A phenylalanine on one of the target's helices lies at the heart of the site, surrounded by isoleucine, valine and alanine side chains and bordered by acidic residues. The target is a PIN family toxin from a Leptospira toxin-antitoxin system, and the binder is a nanobody. All structures and outcomes here are computed rather than measured, with each effect judged at the predicted interface.

Target sequence: MLKALLDTNIYISAILFKGKPRLVFQDLIDEVFTGYISKEILDEIESTLSKPKFKLDNNFIQIVLSEIRDITTFVKNKPIQDYLELRDRDDYHILESAFAAEVDYLITGDKDLLTLQKIKNFSIVTPDEYLSLKKRREI

Starting nanobody: EVQLVESGGGLVQPGGSLTLSCAASGFTFSSSSMAWYRQAPGKKRELVAFISSNGGTNYMDSVKGRFTISRDNAKNSVYLQMNSLRAEDTAVYYCAAVKFPFILQSWGQGTLVTVSS

In silico complex, binder last:
């Protein structure tokens, strides 16, 4: 079974909009792949959705988080090897989670992460690239 | 074709009770998650209560302890027992089949609940 980790913003986009991130999220629901999530990603989802500009009810946010936990596999982050080129430290925990879960893919829209393309045993792809690989049956 | 038909709405005094029912057809009910949404005049539609296919439930904070969602898979039906009703509970209530709390597959025409003295 394919193993993937979704960046925080993939969850946010899937929750707020109809688009390619939501299509990836539907594959997660349907168990097309095993999705991994960390405490840090869950906390970021909660803090982002709680921003007043989204005008989301807190109870709705908590239900969504509870259901996300039910369909994902928890991973505890592990320190990455001493030397890894990363410009935005806010993204560091995403890589730590992907390493710790030993995923095949990190799915993200973050250009800094995408520039890395592949780190050791996993590839970094956009939602569109994931969907294209699936369509071509490469995954 | 999926169909969801709500019933049980009406006029009730504050502190009163109502039971809403939703009859479902056209899909495998027992494997689907179900929800009640409501929409008050001039407000956004909001999730009130959620019940998973395995029976787990969740509620918005303002209705916890007053409302109970339940399902009867033999009758392809979902219910919302509403107790201790308040004026702010006045809304059109919609039954929905959902894949995830923000991914609605279908919903019904709604049933009006009015809480007024």
């Amino acid at each position: 079974m394919l193993k993937a980790l979704l960046d925080t913003n993939i969850y946010i986009s899937a929750i707020l909009f109809k688009g390619k991130p939501r299509l990836v999220f539907q594959d997660l629901i349907d168990e097309v792949f095993t999705g991994y999530i960390s405490k840090e990603i869950l906390d970021e989802i909660e803090s982002t959705l709680s921003k007043p500009k989204f005008k989301l009810d807190n109870n709705f946010i908590q239900i969504v988080l509870s259901e996300i936990r039910d369909i994902t596999t928890f991973v505890k982050n592990k320190p990455i090897q001493d030397y890894l080129e990363l410009r935005d430290r806010d993204d560091y925990h995403i890589l730590e989670s992907a390493f710790a879960a030993e995923v095949d893919y990190l799915i993200t829209g973050d250009k800094d992460l995408l520039t890395l393309q592949k780190i050791k045993n996993f590839s970094i792809v956009t939602p569109d690239e994931y969907l294209s690989l699936k369509k071509r049956r490469e995954i | 074709e999926v169909q969801l038909v709500e019933s049980g709405g009406g006029l009730v005094q504050p502190g009163g009770s109502l039971t809403l029912s939703c009859a479902a057809s056209g899909f495998t009910f027992s494997s689907s998650s179900m929800a009640w949404y409501r929409q008050a005049p001039g407000k956004k539609r909001e999730l009130v209560a959620f019940i998973s296919s395995n029976g787990g439930t969740n509620y918005m904070d303002s209705v916890k302890g007053r409302f109970t969602i339940s399902r009867d898979n033999a009758k392809n039906s979902v219910y919302l027992q509403m107790n201790s009703l308040r004026a702010e509970d006045t809304a059109v209530y919609y039954c929905a089949a959902v894949k995830f709390p923000f991914i609605l597959q279908s919903w019904g025409q709604g049933t009006l609940v009015t809480v007024s003295s």

Numbering is sequential along each chain and follows no antibody scheme. In the starting model, which is the initial working design, the binder's CDR3 loop sets Phe100, Phe102 and Ile103 against target Phe25, while its Lys99 forms a salt bridge with target Asp30. CDR2 lies along target Asn59, Ile63 and Glu67. All mutations are in the binder.

The first mutant changes asparagine 58 to serine and proline 101 to alanine, and predicted affinity decreases sharply. Both original residues rest on target Ile63, and the proline also meets target Glu67. The mutant cannot be placed reliably. Losing the proline ring may loosen CDR3, but the two effects are not separated.

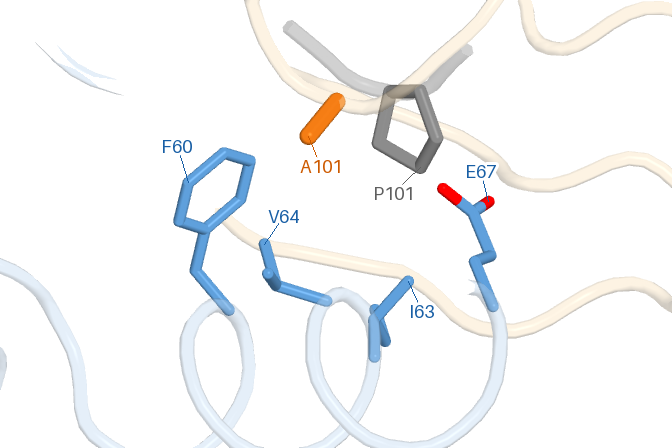
Proline 101 to alanine near target Ile63, Val64 and Glu67, with the old side chain gray, the new one orange and target residues blue. Here and below, any dashes link polar atoms that lie close in one sampled model; the discussion ignores those that don't recur across predictions.

Changing phenylalanine 102 to glycine and isoleucine 103 to valine gives a large predicted loss. Binder Phe102 covers target Ala14, Ile15, Phe25 and Val64, and binder Ile103 lies against target Arg22 and Phe25. Both mutations remove nonpolar surface, which may be why no dependable binding mode emerges.

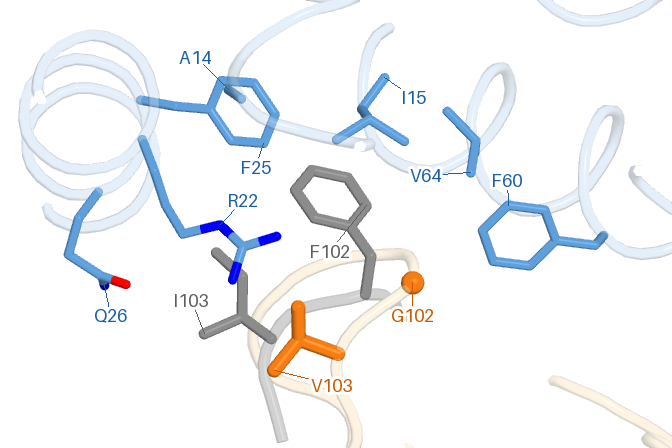
Phenylalanine 102 to glycine and isoleucine 103 to valine, with target Ile15, Arg22 and Phe25.

Phenylalanine 102 to isoleucine, on its own, is predicted to impair binding severely. The model no longer settles on a position for the binder. Hydrophobicity alone seems insufficient here, and a branched side chain may fit poorly where the flat ring meets target Ile15 and Phe25.

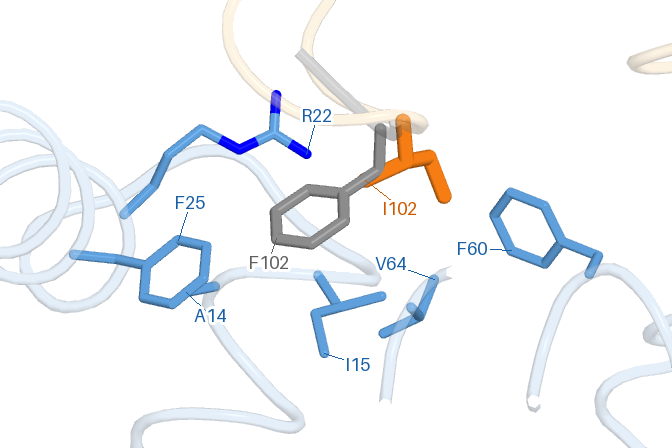
Phenylalanine 102 to isoleucine, with target Ile15, Phe25 and Val64.

With leucine 104 to asparagine, the nanobody is expected to be a much weaker binder. This CDR3 leucine has no consistent contact with the target, and the mutant's placement is uncertain, so contacts do not explain the result.

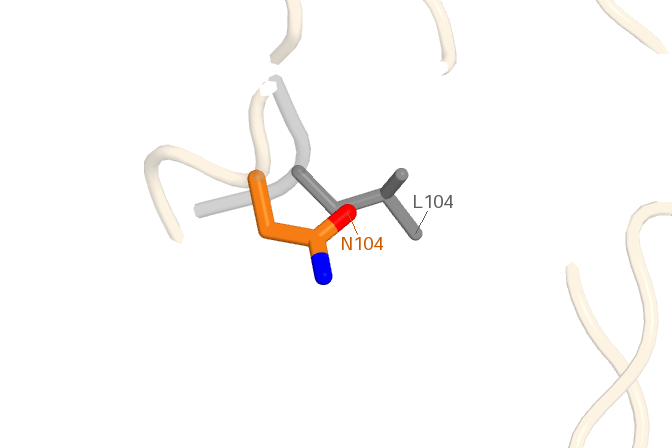
Leucine 104 to asparagine, with no target residue close enough to draw.

Combining glycine 56 to aspartate with leucine 104 to asparagine also brings a large predicted loss. Neither original residue engages the target steadily, and the mutant yields no trustworthy complex. The mutation at 104 is enough for such a loss, so the effect of the CDR2 aspartate is unknown.

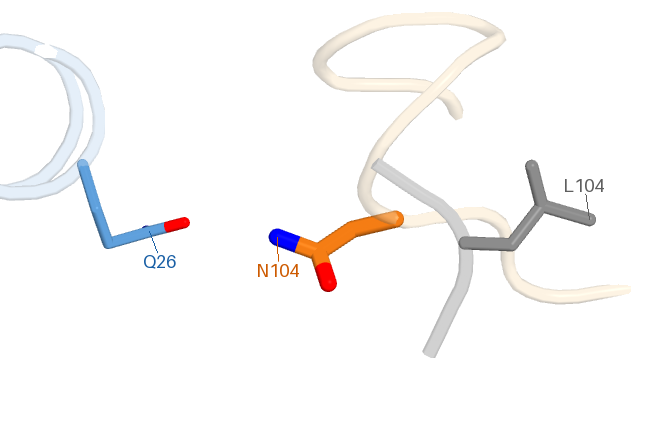
Leucine 104 to asparagine, with target Gln26.

Serine 53 to lysine leaves predicted affinity essentially unchanged. Neither side chain at this CDR2 position holds a contact with the target, so the added charge apparently finds no partner. The working design keeps its serine.

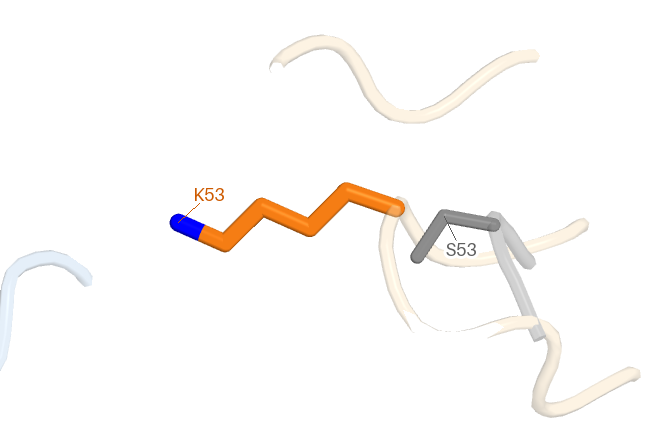
Serine 53 to lysine, with no target residue near enough to show.

Tyrosine 59 to asparagine, together with isoleucine 103 to tyrosine, is predicted to impair binding greatly. Binder Tyr59 forms a backbone hydrogen bond with target Asn59, and binder Ile103 sits on target Arg22 and Phe25. A bulkier ring at 103 could crowd that surface, but the mutant's geometry is unresolved and either mutation may be responsible.

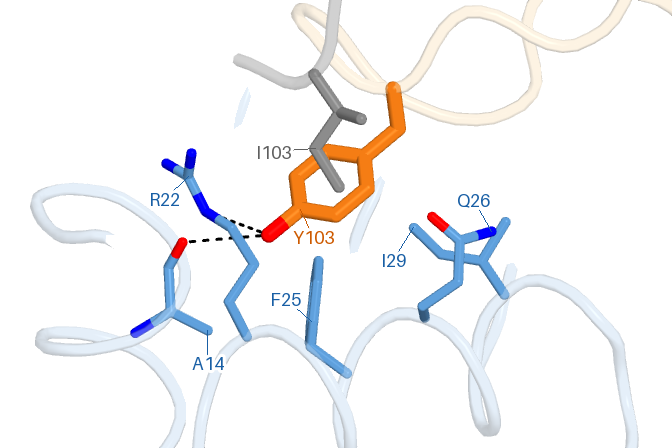
Isoleucine 103 to tyrosine, with target Arg22, Phe25 and Gln26.

Predicted affinity decreases on changing valine 98 to glutamine. Neither residue steadily touches the target, but neighbouring contacts shift: binder Phe100 gains target Ile15 and Val64, while binder Phe102 loses target Ala14 and Phe25. This suggests that position 98 influences how CDR3 sits.

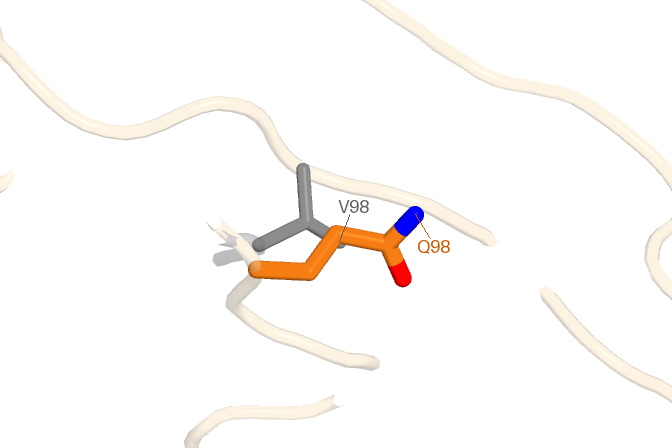
Valine 98 to glutamine, with no target residue within drawing range.

The mutant carrying lysine 99 to phenylalanine and phenylalanine 102 to asparagine is expected to be a far weaker binder. Binder Lys99 leans on target Ile29 and pairs with target Asp30. The mutations remove both that charge and the ring at 102, and either could account for the lack of a well-defined complex.

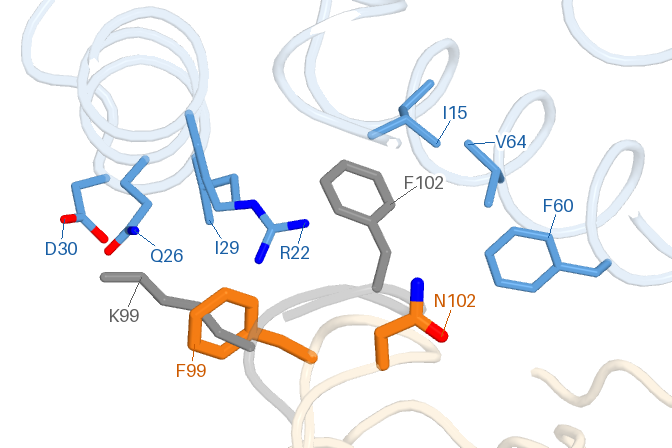
Lysine 99 to phenylalanine and phenylalanine 102 to asparagine, laid onto the earlier design's pose, with target Ile15, Ile29 and Asp30.

For phenylalanine 100 to arginine with phenylalanine 102 to tyrosine, the predicted loss is again large. Binder Phe100 nestles among target Phe25, Ile29, Glu67, Ile68 and Ile71. A charge probably suits this mostly nonpolar patch poorly, although the mutant has no reliable pose and the new hydroxyl at 102 may contribute.

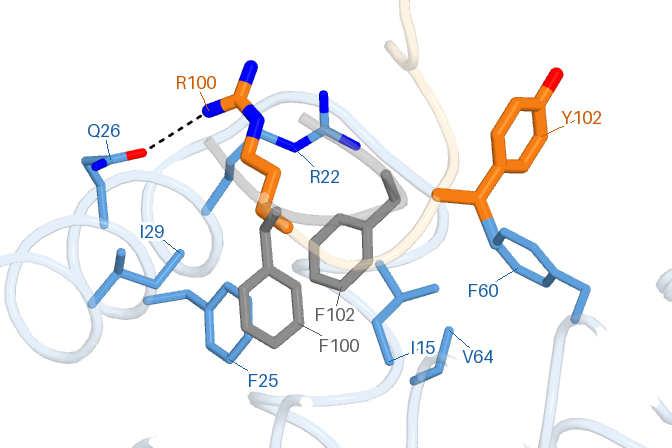
Phenylalanine 100 to arginine and phenylalanine 102 to tyrosine, with target Ile15, Phe25 and Ile29.

Asparagine 54 to lysine, together with phenylalanine 102 to glycine, is predicted to improve binding. Position 54 goes from having no steady partner to forming a salt bridge with target Glu31. Binder Gly102 gives up the ring's contacts and only grazes target Phe60, but binder Phe100 now reaches target Ile15 and Val64.

The new charge pair and the resettled Phe100 may together outweigh the missing ring. Glycine at 102 accompanies a large predicted loss when paired with valine at 103, so its effect appears to depend on context, and neither mutation can take sole credit. Both enter the working design.

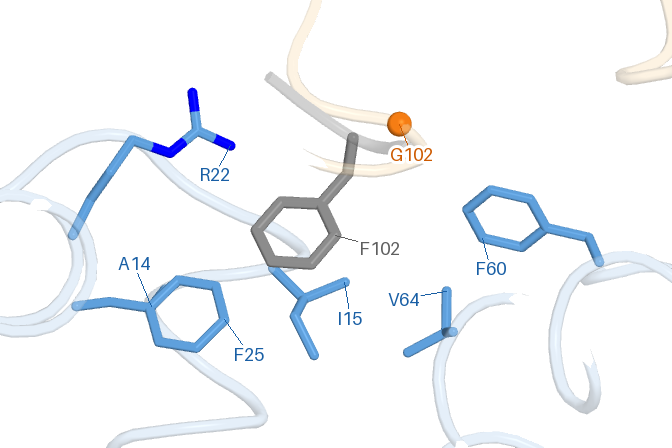
Phenylalanine 102 to glycine, with target Ile15, Phe25, Phe60 and Val64.

On this background, phenylalanine 100 to valine decreases predicted affinity steeply. The ring spans target Ile15, Phe25, Ile29, Val64, Glu67, Ile68 and Ile71, and without it the binder finds no convincing position. Valine is probably too short to bridge these helices.

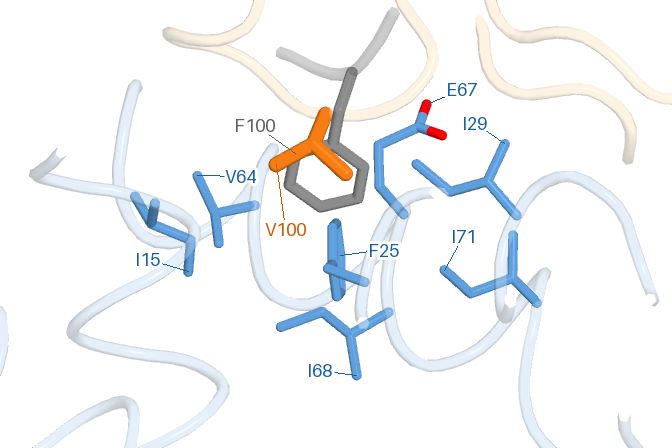
Phenylalanine 100 to valine, with target Phe25, Ile29, Ile68 and Ile71.

Leucine 104 to asparagine, now made alongside binder Lys54 and Gly102, gives a predicted gain and joins the working design. Where the leucine has no lasting contact, the asparagine's amide hydrogen bonds to target Gln26. Binder Lys54 gains a salt bridge to target Asp70, and binder Pro101 picks up target Val64. Meanwhile, binder Leu47 leaves target Phe60 and Ile63, and binder Met60 leaves target Asn59.

The same mutation causes a large predicted loss in the starting design. One possibility is that glycine at 102 frees the loop to bring the amide to its partner.

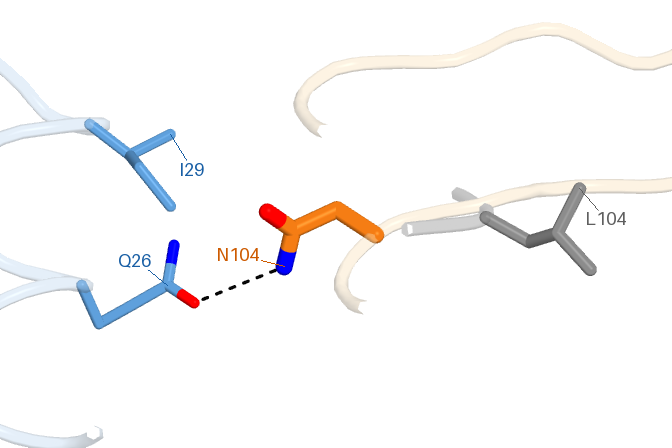
Leucine 104 to asparagine, with the old binder laid onto the new pose beside target Gln26 and Ile29.

With asparagine 58 to serine and isoleucine 103 to valine, the nanobody is expected to be a weaker binder. The serine keeps target Ile63 and hydrogen bonds to target Asn59, which the asparagine simply rests against. The valine retains target Arg22 and Phe25. However, the salt bridge from binder Lys54 to target Asp70 disappears, so the shorter side chains may act by shifting the binder.

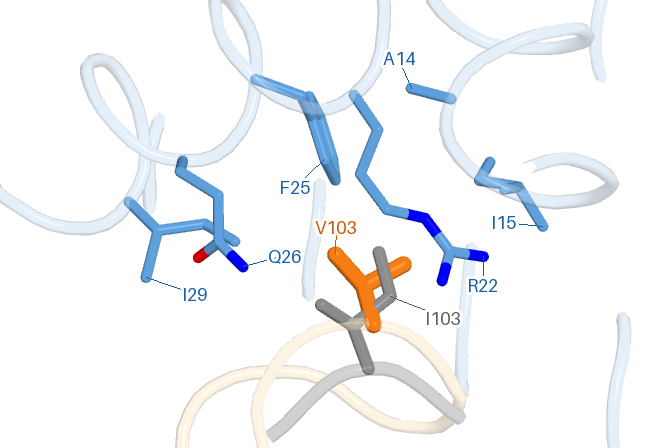
Isoleucine 103 to valine, with target Arg22, Phe25 and Gln26.

Repeating asparagine 58 to serine and proline 101 to alanine in the working design is predicted to impair binding severely. The asparagine meets target Asn59 and Ile63, and the proline meets target Ile63, Val64 and Glu67. As in the starting design, the mutant cannot be positioned with confidence, perhaps because it loses support along this helix.

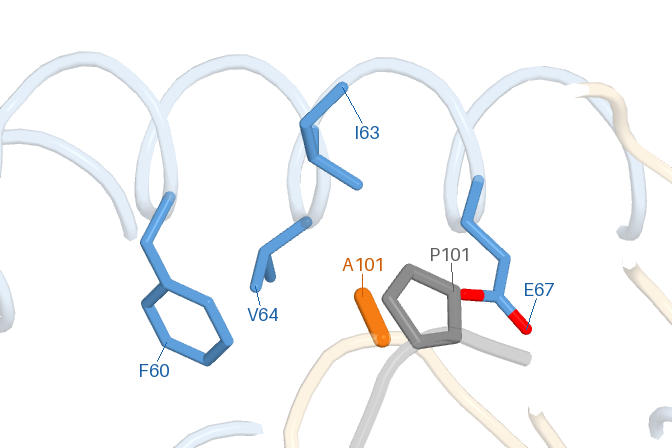
Proline 101 to alanine, with target Ile63, Val64 and Glu67.

Changing asparagine 58 to proline and phenylalanine 100 to glutamate produces a large predicted loss. No clear binding mode remains. Glutamate would put a negative charge in the ring's nonpolar seat, close to target Glu67, while proline could distort the binder strand facing target Asn59 and Ile63. Either might suffice.

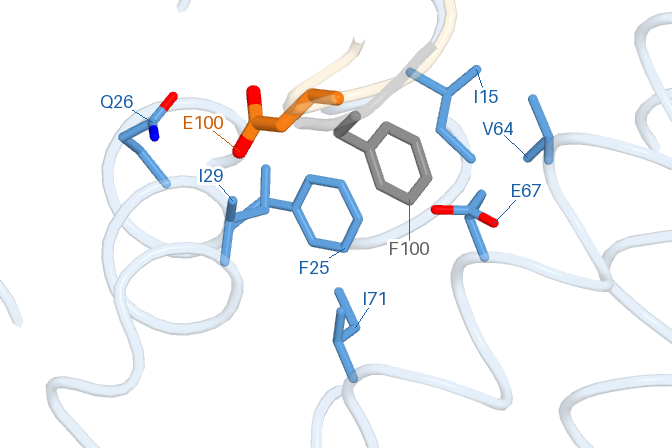
Phenylalanine 100 to glutamate, laid onto the earlier design's pose, with target Phe25, Ile29 and Glu67.

The best design overall carries asparagine 54 to lysine, phenylalanine 102 to glycine and leucine 104 to asparagine. It is expected to be a much stronger binder than the starting nanobody, although its interface is modelled with only moderate confidence.

Final nanobody: EVQLVESGGGLVQPGGSLTLSCAASGFTFSSSSMAWYRQAPGKKRELVAFISSKGGTNYMDSVKGRFTISRDNAKNSVYLQMNSLRAEDTAVYYCAAVKFPGINQSWGQGTLVTVSS

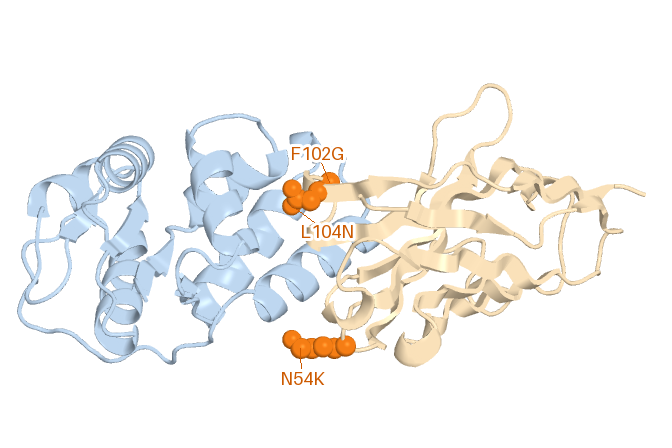
The whole final complex, with the target pale blue, the binder pale orange and the side chains that differ from the start as orange spheres.

The predictions favor a binder with a large aromatic side chain at 100, seated among target Phe25, Ile29, Val64, Ile68 and Ile71. Nonpolar neighbours flank it, with binder Pro101 on target Ile63 and Val64 and binder Ile103 on target Arg22 and Phe25. Binder Phe50, Asn58 and Tyr59 line the helix running from target Asn59 to Glu67, although none of these supporting residues is tested alone.

Around this core, the favored design offers polar partners: binder Lys99 for target Asp30, binder Lys54 for target Asp70, binder Ser33 for target Glu67 and binder Asn104 for target Gln26. Some of these preferences are conditional, since binder Gly102 is favored only in the company of Lys54, and Asn104 only once both are present. The predictions argue against a small side chain at 100, and probably a charged one, as well as isoleucine at 102, glutamine at 98, and shortening 58 together with 101 or 103.